Fitting a minibinder to a ladderlectin-like protein

The site on this ladderlectin-like target poses a problem of mixed chemistry. Nonpolar side chains lie among charged residues and exposed backbone groups, much of the surface formed by loops. A binder must cover the nonpolar parts without leaving buried polar groups unpaired. The starting design is a helical minibinder of 78 residues.

Target sequence, possibly a single domain of the protein: MWISVAFILALAVSGVNSNGFRHGRRCPPSWEKFEMQCFKFFSDLKPWAEAEKKCLELGGNLASVHDSHTSGFLKTFLRKCASGMPRTWIGAHDAIKNNVWFWSDGSKFDYSDWLTGEPNDNGGKENCVELAYGAEQRWNDLDCATPLNFICLISLPAC

Starting binder: QSSPYYSPETRIYVRLQLAMSPADRQEYYEELMELNRNGPADREELERERLELAQRYARRIRAAYGSDAAARRILDRQ

In silico complex, binder last:
Amino acid sequence: MWISVAFILALAVSGVNSNGFRHGRRCPPSWEKFEMQCFKFFSDLKPWAEAEKKCLELGGNLASVHDSHTSGFLKTFLRKCASGMPRTWIGAHDAIKNNVWFWSDGSKFDYSDWLTGEPNDNGGKENCVELAYGAEQRWNDLDCATPLNFICLISLPAC
Amino acid sequence: QSSPYYSPETRIYVRLQLAMSPADRQEYYEELMELNRNGPADREELERERLELAQRYARRIRAAYGSDAAARRILDRQ
């Protein structure tokens, strides 16, 4: 085992970094970093609102997805976390107004990866979004009361 | 941070989600899910009650004491 004395001294000399932005660029333990975002998978099956509550308690939200790169990362990440492609809540919902999509973290809803034929708004009761079972885990709208796995996101501060 | 997908009338929901404390957000989502499960069967009536719920939380945040509360500034920003 080696930790260079220079590395330890650099941290001590950078005592200002204890509340500096460099320390805020790291994910908490057990969270997976992708770009400036931290993700954690939970296999404790929860309804959507309870899953969001858990993420809020941890300082984050259910995950938002804004491009195909993040979408691809999540699919790879979930395969590492569980066998198969677990059905997993993300932070998208139209629970406030049918057919108007929001991320629970308040970010712009500017990307989607819907399964063919989705969202189908089955009687106005499928207001939350899962990464669906199947090889591609594309998006499906689903009854928010369904207990599922979920994924939390914490965004790191930009420099 | 207005979105091109949101009308002016809808943007309050985005700002509301950004402005709520974690505790308020938890309460809001619990009430919203209860409203969706047990609220009016008529779609227009349900949608109106969803809006009224969001407006109650927006008023609660605006009424918070301390005229410069960070949440009020986020909610009113535009």

The structures are computed, as is every verdict on whether binding grows, weakens or holds; nothing is measured. Each candidate is built from the running best and compared with it. Substitutions are always in the binder.

1. The first candidate combines Y6F and R50Q. Y6 lies against target V100 and F102 and hydrogen-bonds to the W101 backbone, while R50 touches target I96 and bonds to N98 and the A95 backbone. The pair underperforms badly in silico, and the binder cannot be placed reliably. Losing the hydroxyl, the long guanidinium side chain or both may remove polar anchors.

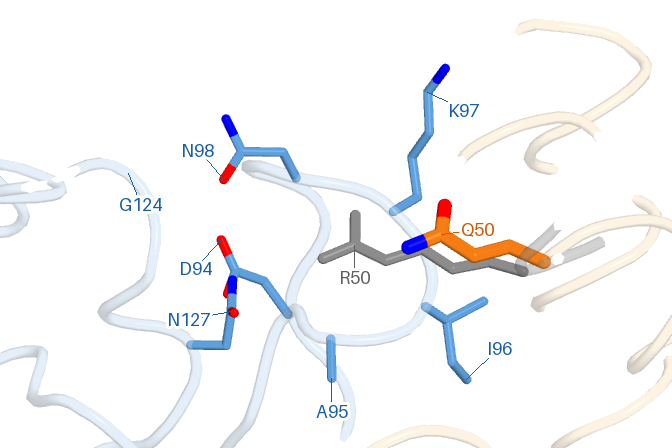
R50Q near target A95, I96 and N98, with the old side chain gray, the new one orange and target residues blue. These views use one predicted model apiece and draw its polar contacts as dashes; the description keeps to bonds found in a majority of the models.

2. Q26E and Y28L alter helix 2, where Q26 meets target K53 and Y28 meets I96. This candidate underperforms by a wide margin in silico, with no trustworthy bound structure. Glutamate might seem to suit a neighbouring lysine, and leucine may cover I96 less well than a ring, but the two effects cannot be separated.

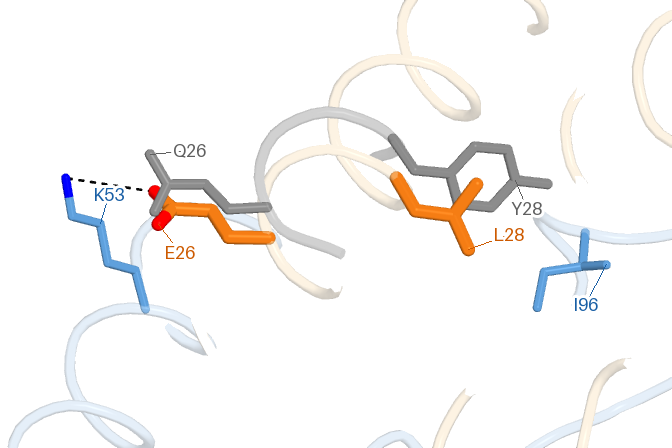
Q26E and Y28L with target K53 and I96.

3. Y5F removes the hydroxyl from a loop residue that only grazes target F109. In silico, the candidate matches the running best and is not adopted. F5 makes no lasting contact, while binder Q17 gains one with target I96. In this design, the hydroxyl appears to contribute little.

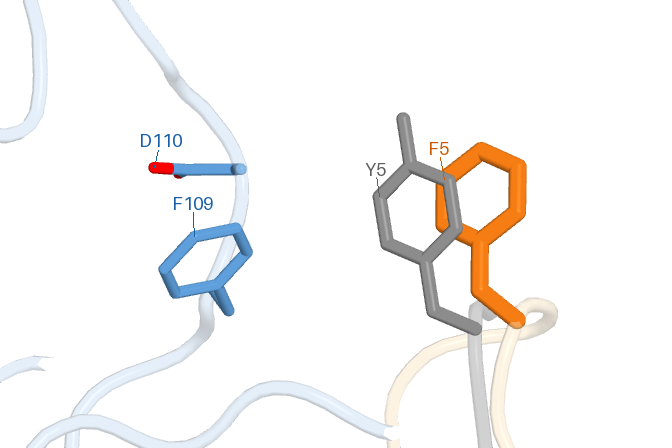
Y5F beside target F109 and D110.

4. M33R replaces a methionine nestled against target W48, A95 and C144. The candidate severely underperforms in silico, and its position on the target becomes uncertain. This nonpolar patch probably accommodates a flexible thioether far better than a charge that must shed water to enter.

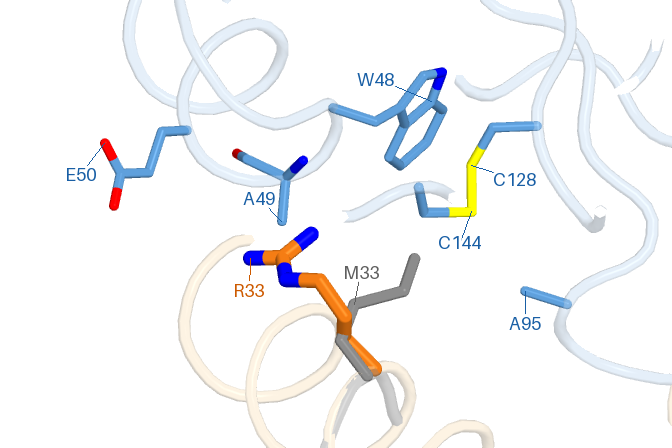
M33R laid onto the earlier pose, near target W48, A95 and C144.

5. L32Y enlarges a side chain resting on target A95 and I96. It underperforms greatly in silico, yielding no dependable model of the complex. A rigid phenol ring may be too bulky for the space that leucine fills against this loop.

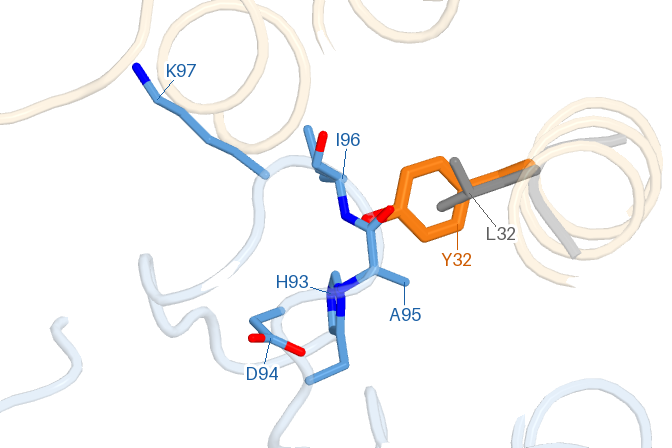
L32Y laid onto the earlier pose, beside target A95 and I96.

6. Y13A and N36A shorten two side chains. Y13 spans target I96 and F102, and N36 hydrogen-bonds to the A95 backbone. Together they underperform heavily in silico, leaving the binding mode unresolved. Alanine can replace neither the broad ring nor the amide, so either loss could be responsible.

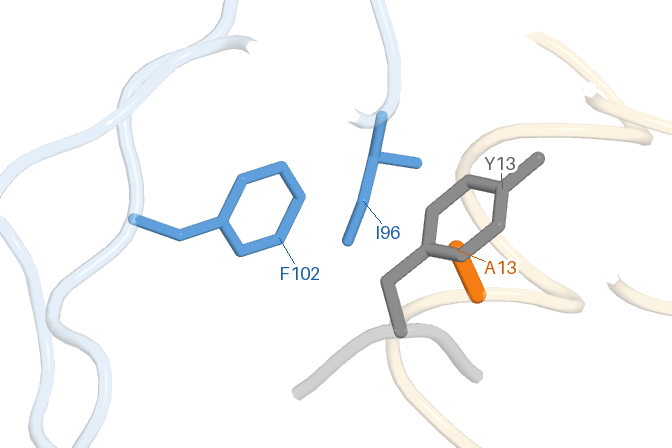
Y13A with target I96 and F102.

7. Y6F returns, now with R50L. Again the original residues hold the target loop, Y6 at V100, W101 and F102, and R50 at A95, I96 and N98. The result is a large underperformance in silico, without a credible placement. Leucine cannot supply arginine's hydrogen bonds, but because both candidates at position 50 also carry Y6F, neither isolates the cause.

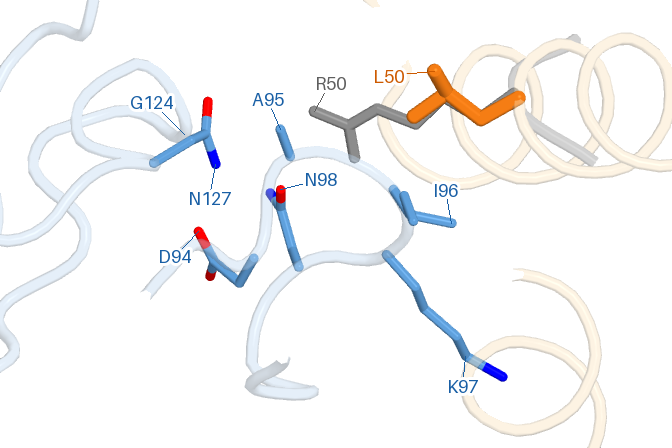
R50L laid onto the earlier pose, near target A95, I96 and N98.

8. R25A accompanies E47R. R25 leans on target L56, whereas E47 has no persistent partner on the target. In silico this candidate underperforms sharply, and no convincing complex emerges. Alanine may leave L56 uncovered, although the charge reversal in helix 3 could also do harm.

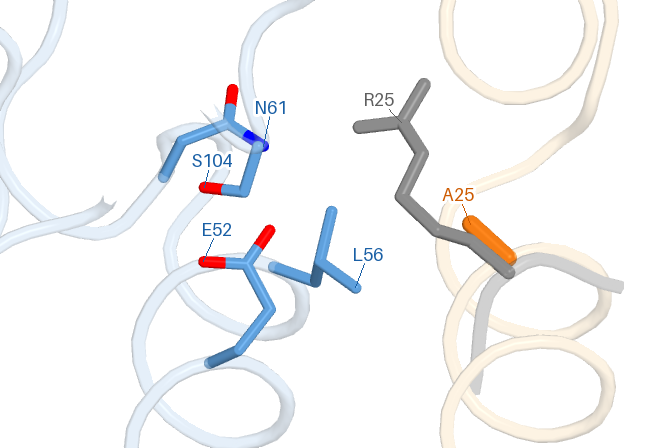
R25A laid onto the earlier pose, near target E52, L56 and S104.

9. Y13M changes only the tyrosine spanning target I96 and F102. The candidate underperforms in silico, and its docking is uncertain. Methionine is also hydrophobic, so the result suggests that tyrosine's flat shape, or possibly its hydroxyl, matters here.

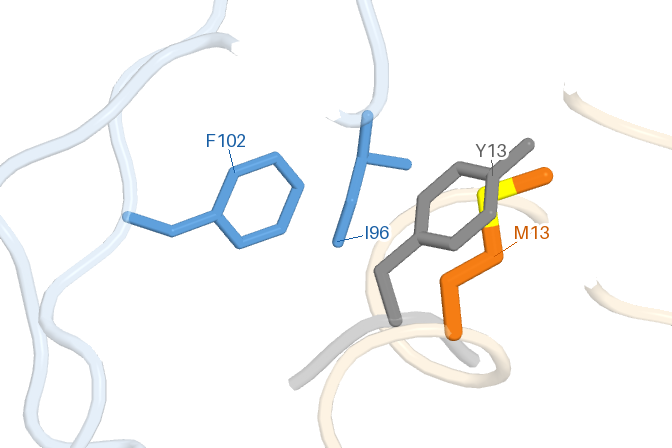
Y13M against target I96 and F102.

10. Q17Y replaces a helix 1 glutamine that hydrogen-bonds to target H93. The tyrosine version underperforms in silico and cannot be positioned with assurance. Its ring may crowd the interface or fail to reproduce the amide's bonding geometry.

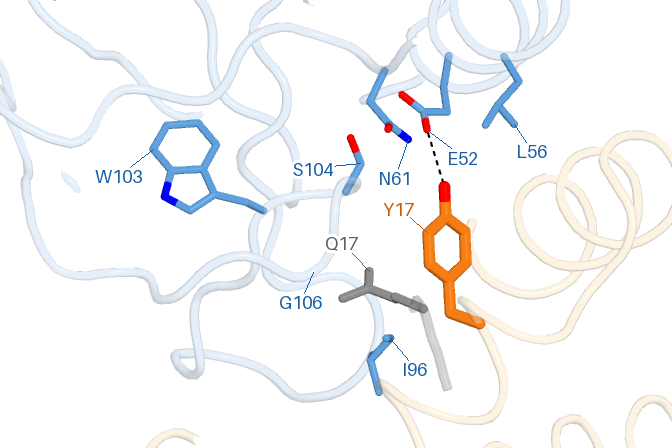
Q17Y among target E52, L56, I96, W103 and S104.

11. Y29V trims a residue that contacts target W48, E52 and S104. In silico, it underperforms the running best. V29 touches W48 and H93, and the binder shifts: its Y6 and Y13 leave target F102, and Y6 loses its bond to W101. New contacts, including a hydrogen bond from binder R25 to the target S104 backbone, do not make up the difference. The large ring probably helps seat the whole binder.

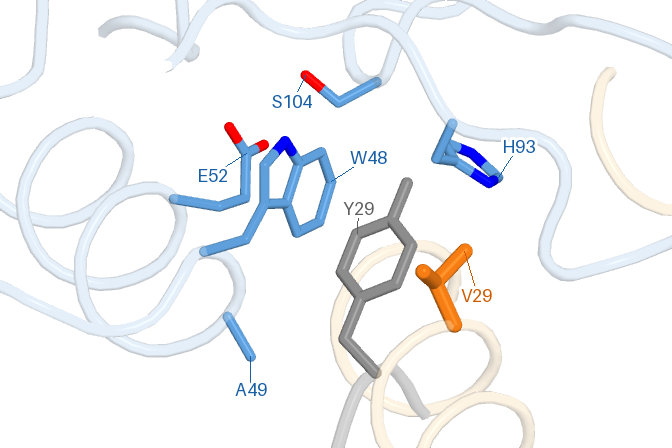
Y29V with target W48, E52, H93 and S104.

12. T10F and L18A redistribute bulk along helix 1, where T10 touches target F102 and L18 touches G106. This combination underperforms in silico. F10 reaches both V100 and F102, while A18 only brushes G106. Binder Y6 loses its target contacts, as P4 and Y5 meet V100 and Y5 bonds to the W101 backbone. The new ring may displace Y6, though the shortening of L18 could also account for the decline.

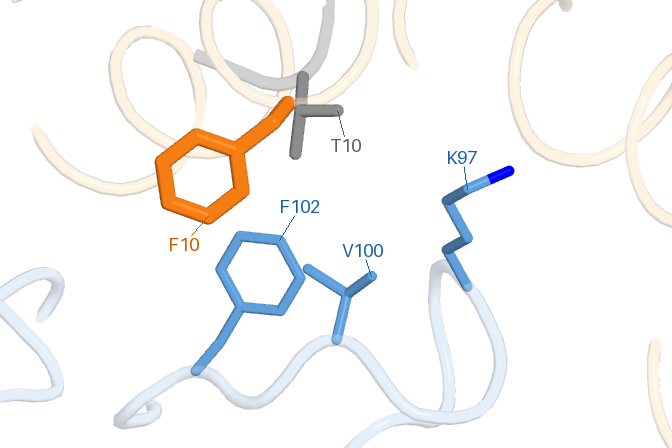
T10F near target K97, V100 and F102.

13. R43H changes a helix 3 residue with no regular target contact. Performance in silico is essentially unchanged, so the running best stands. H43 lightly touches target N98 and G123, apparently too little to matter.

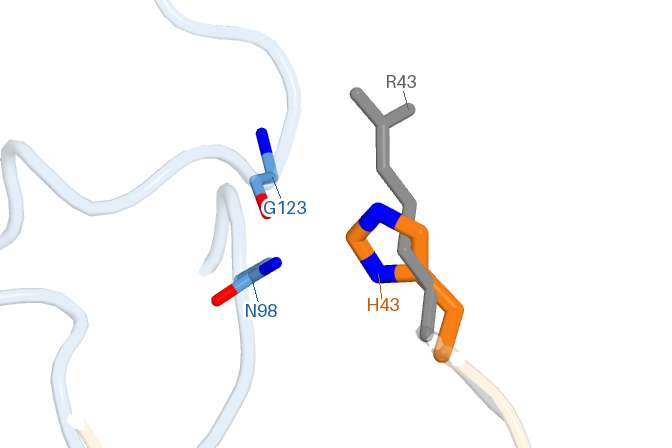
R43H near target N98 and G123, with the old binder laid onto the new pose.

14. R25K exchanges the arginine against target L56 for another positive residue. The candidate strongly outperforms in silico and becomes the running best. K25 keeps the L56 contact and hydrogen-bonds to the target S104 backbone, while binder Y5 gains a bond to the W101 backbone. Lysine's compact ammonium group may reach S104 with the rest of the interface intact, whereas arginine makes that bond in the shifted pose of candidate 11.

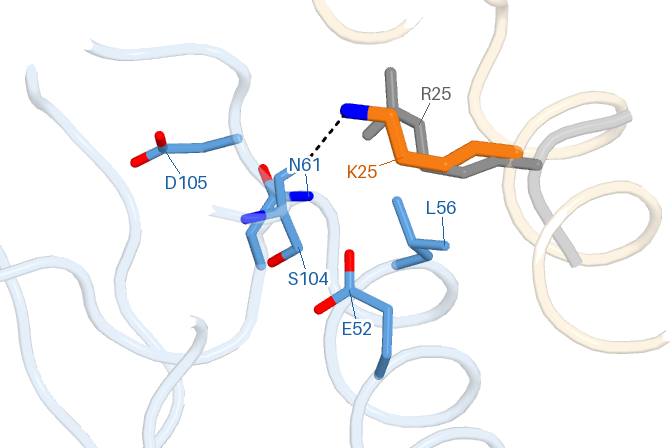
R25K with target E52, L56 and S104.

15. E30R, made on the R25K design, reverses a charge that forms a salt bridge with target K53 but also lies near the negative target E50. The candidate performs on a par with the running best in silico and is set aside. R30 has no sustained target contact. Losing an attraction and a repulsion together may roughly cancel.

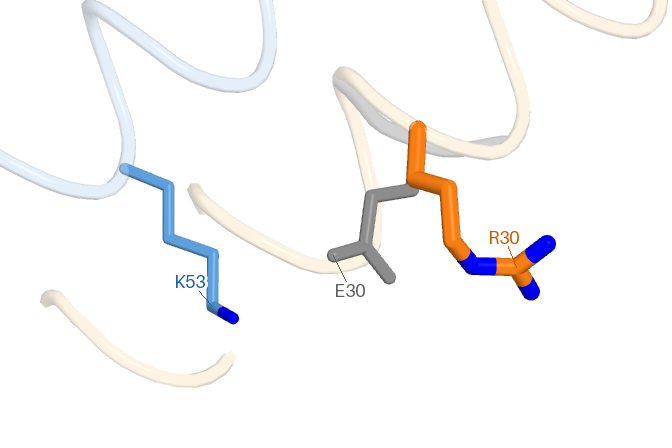
E30R beside target K53.

16. Q26A and E47D shorten two side chains. In the running best, Q26 touches target K53 and L56, and E47 forms a salt bridge with target K97. The pair outperforms in silico and is carried forward. A26 still meets K53, D47 only skims K97, and binder R43 gains contact with target N98. Alanine's preference for helices might help, but the contacts do not explain the gain, and neither substitution can be credited alone.

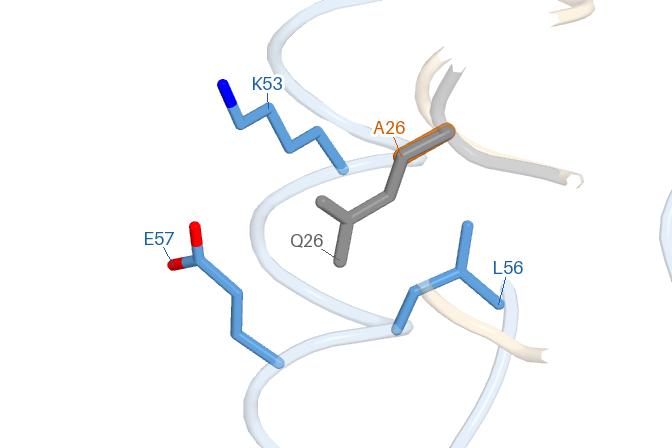
Q26A near target K53, L56 and E57.

The best design overall carries R25K, Q26A and E47D. It far outperforms the starting binder in silico, and its interface is predicted with confidence.

Final binder: QSSPYYSPETRIYVRLQLAMSPADKAEYYEELMELNRNGPADREELDRERLELAQRYARRIRAAYGSDAAARRILDRQ

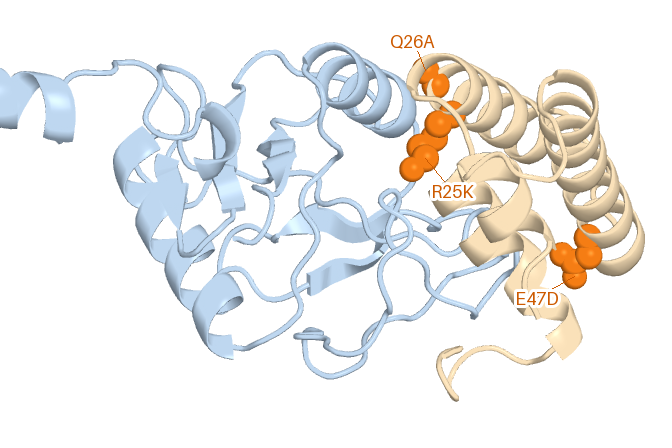
The final complex, with the target pale blue, the binder pale orange and side chains that differ from the start as orange spheres.

The predictions favor a binder that covers two nonpolar areas of this target. Around target A95, I96 and F102, they favor tyrosine at binder position 13 and leucine at 32. Around target W48, they favor a large aromatic residue at 29 and a flexible, uncharged one at 33. Binder Y6 and Y28 also cover the target loop, although they are changed only in pairs.

Hydrogen bonds to the target backbone complete the modelled fit: binder Y5 and Y6 to W101, N36 and R50 to A95, and K25 to S104. Lysine at 25 gives the clearest single gain, while the individual worth of N36 and R50 remains untested. Alanine at 26 with aspartate at 47 is favored as a pair, and positions 30 and 43 tolerate the substitutions tried. The predictions argue against arginine at 33, bulky rings at 17 or 32, and replacing the rings at 13 or 29 with smaller aliphatic side chains.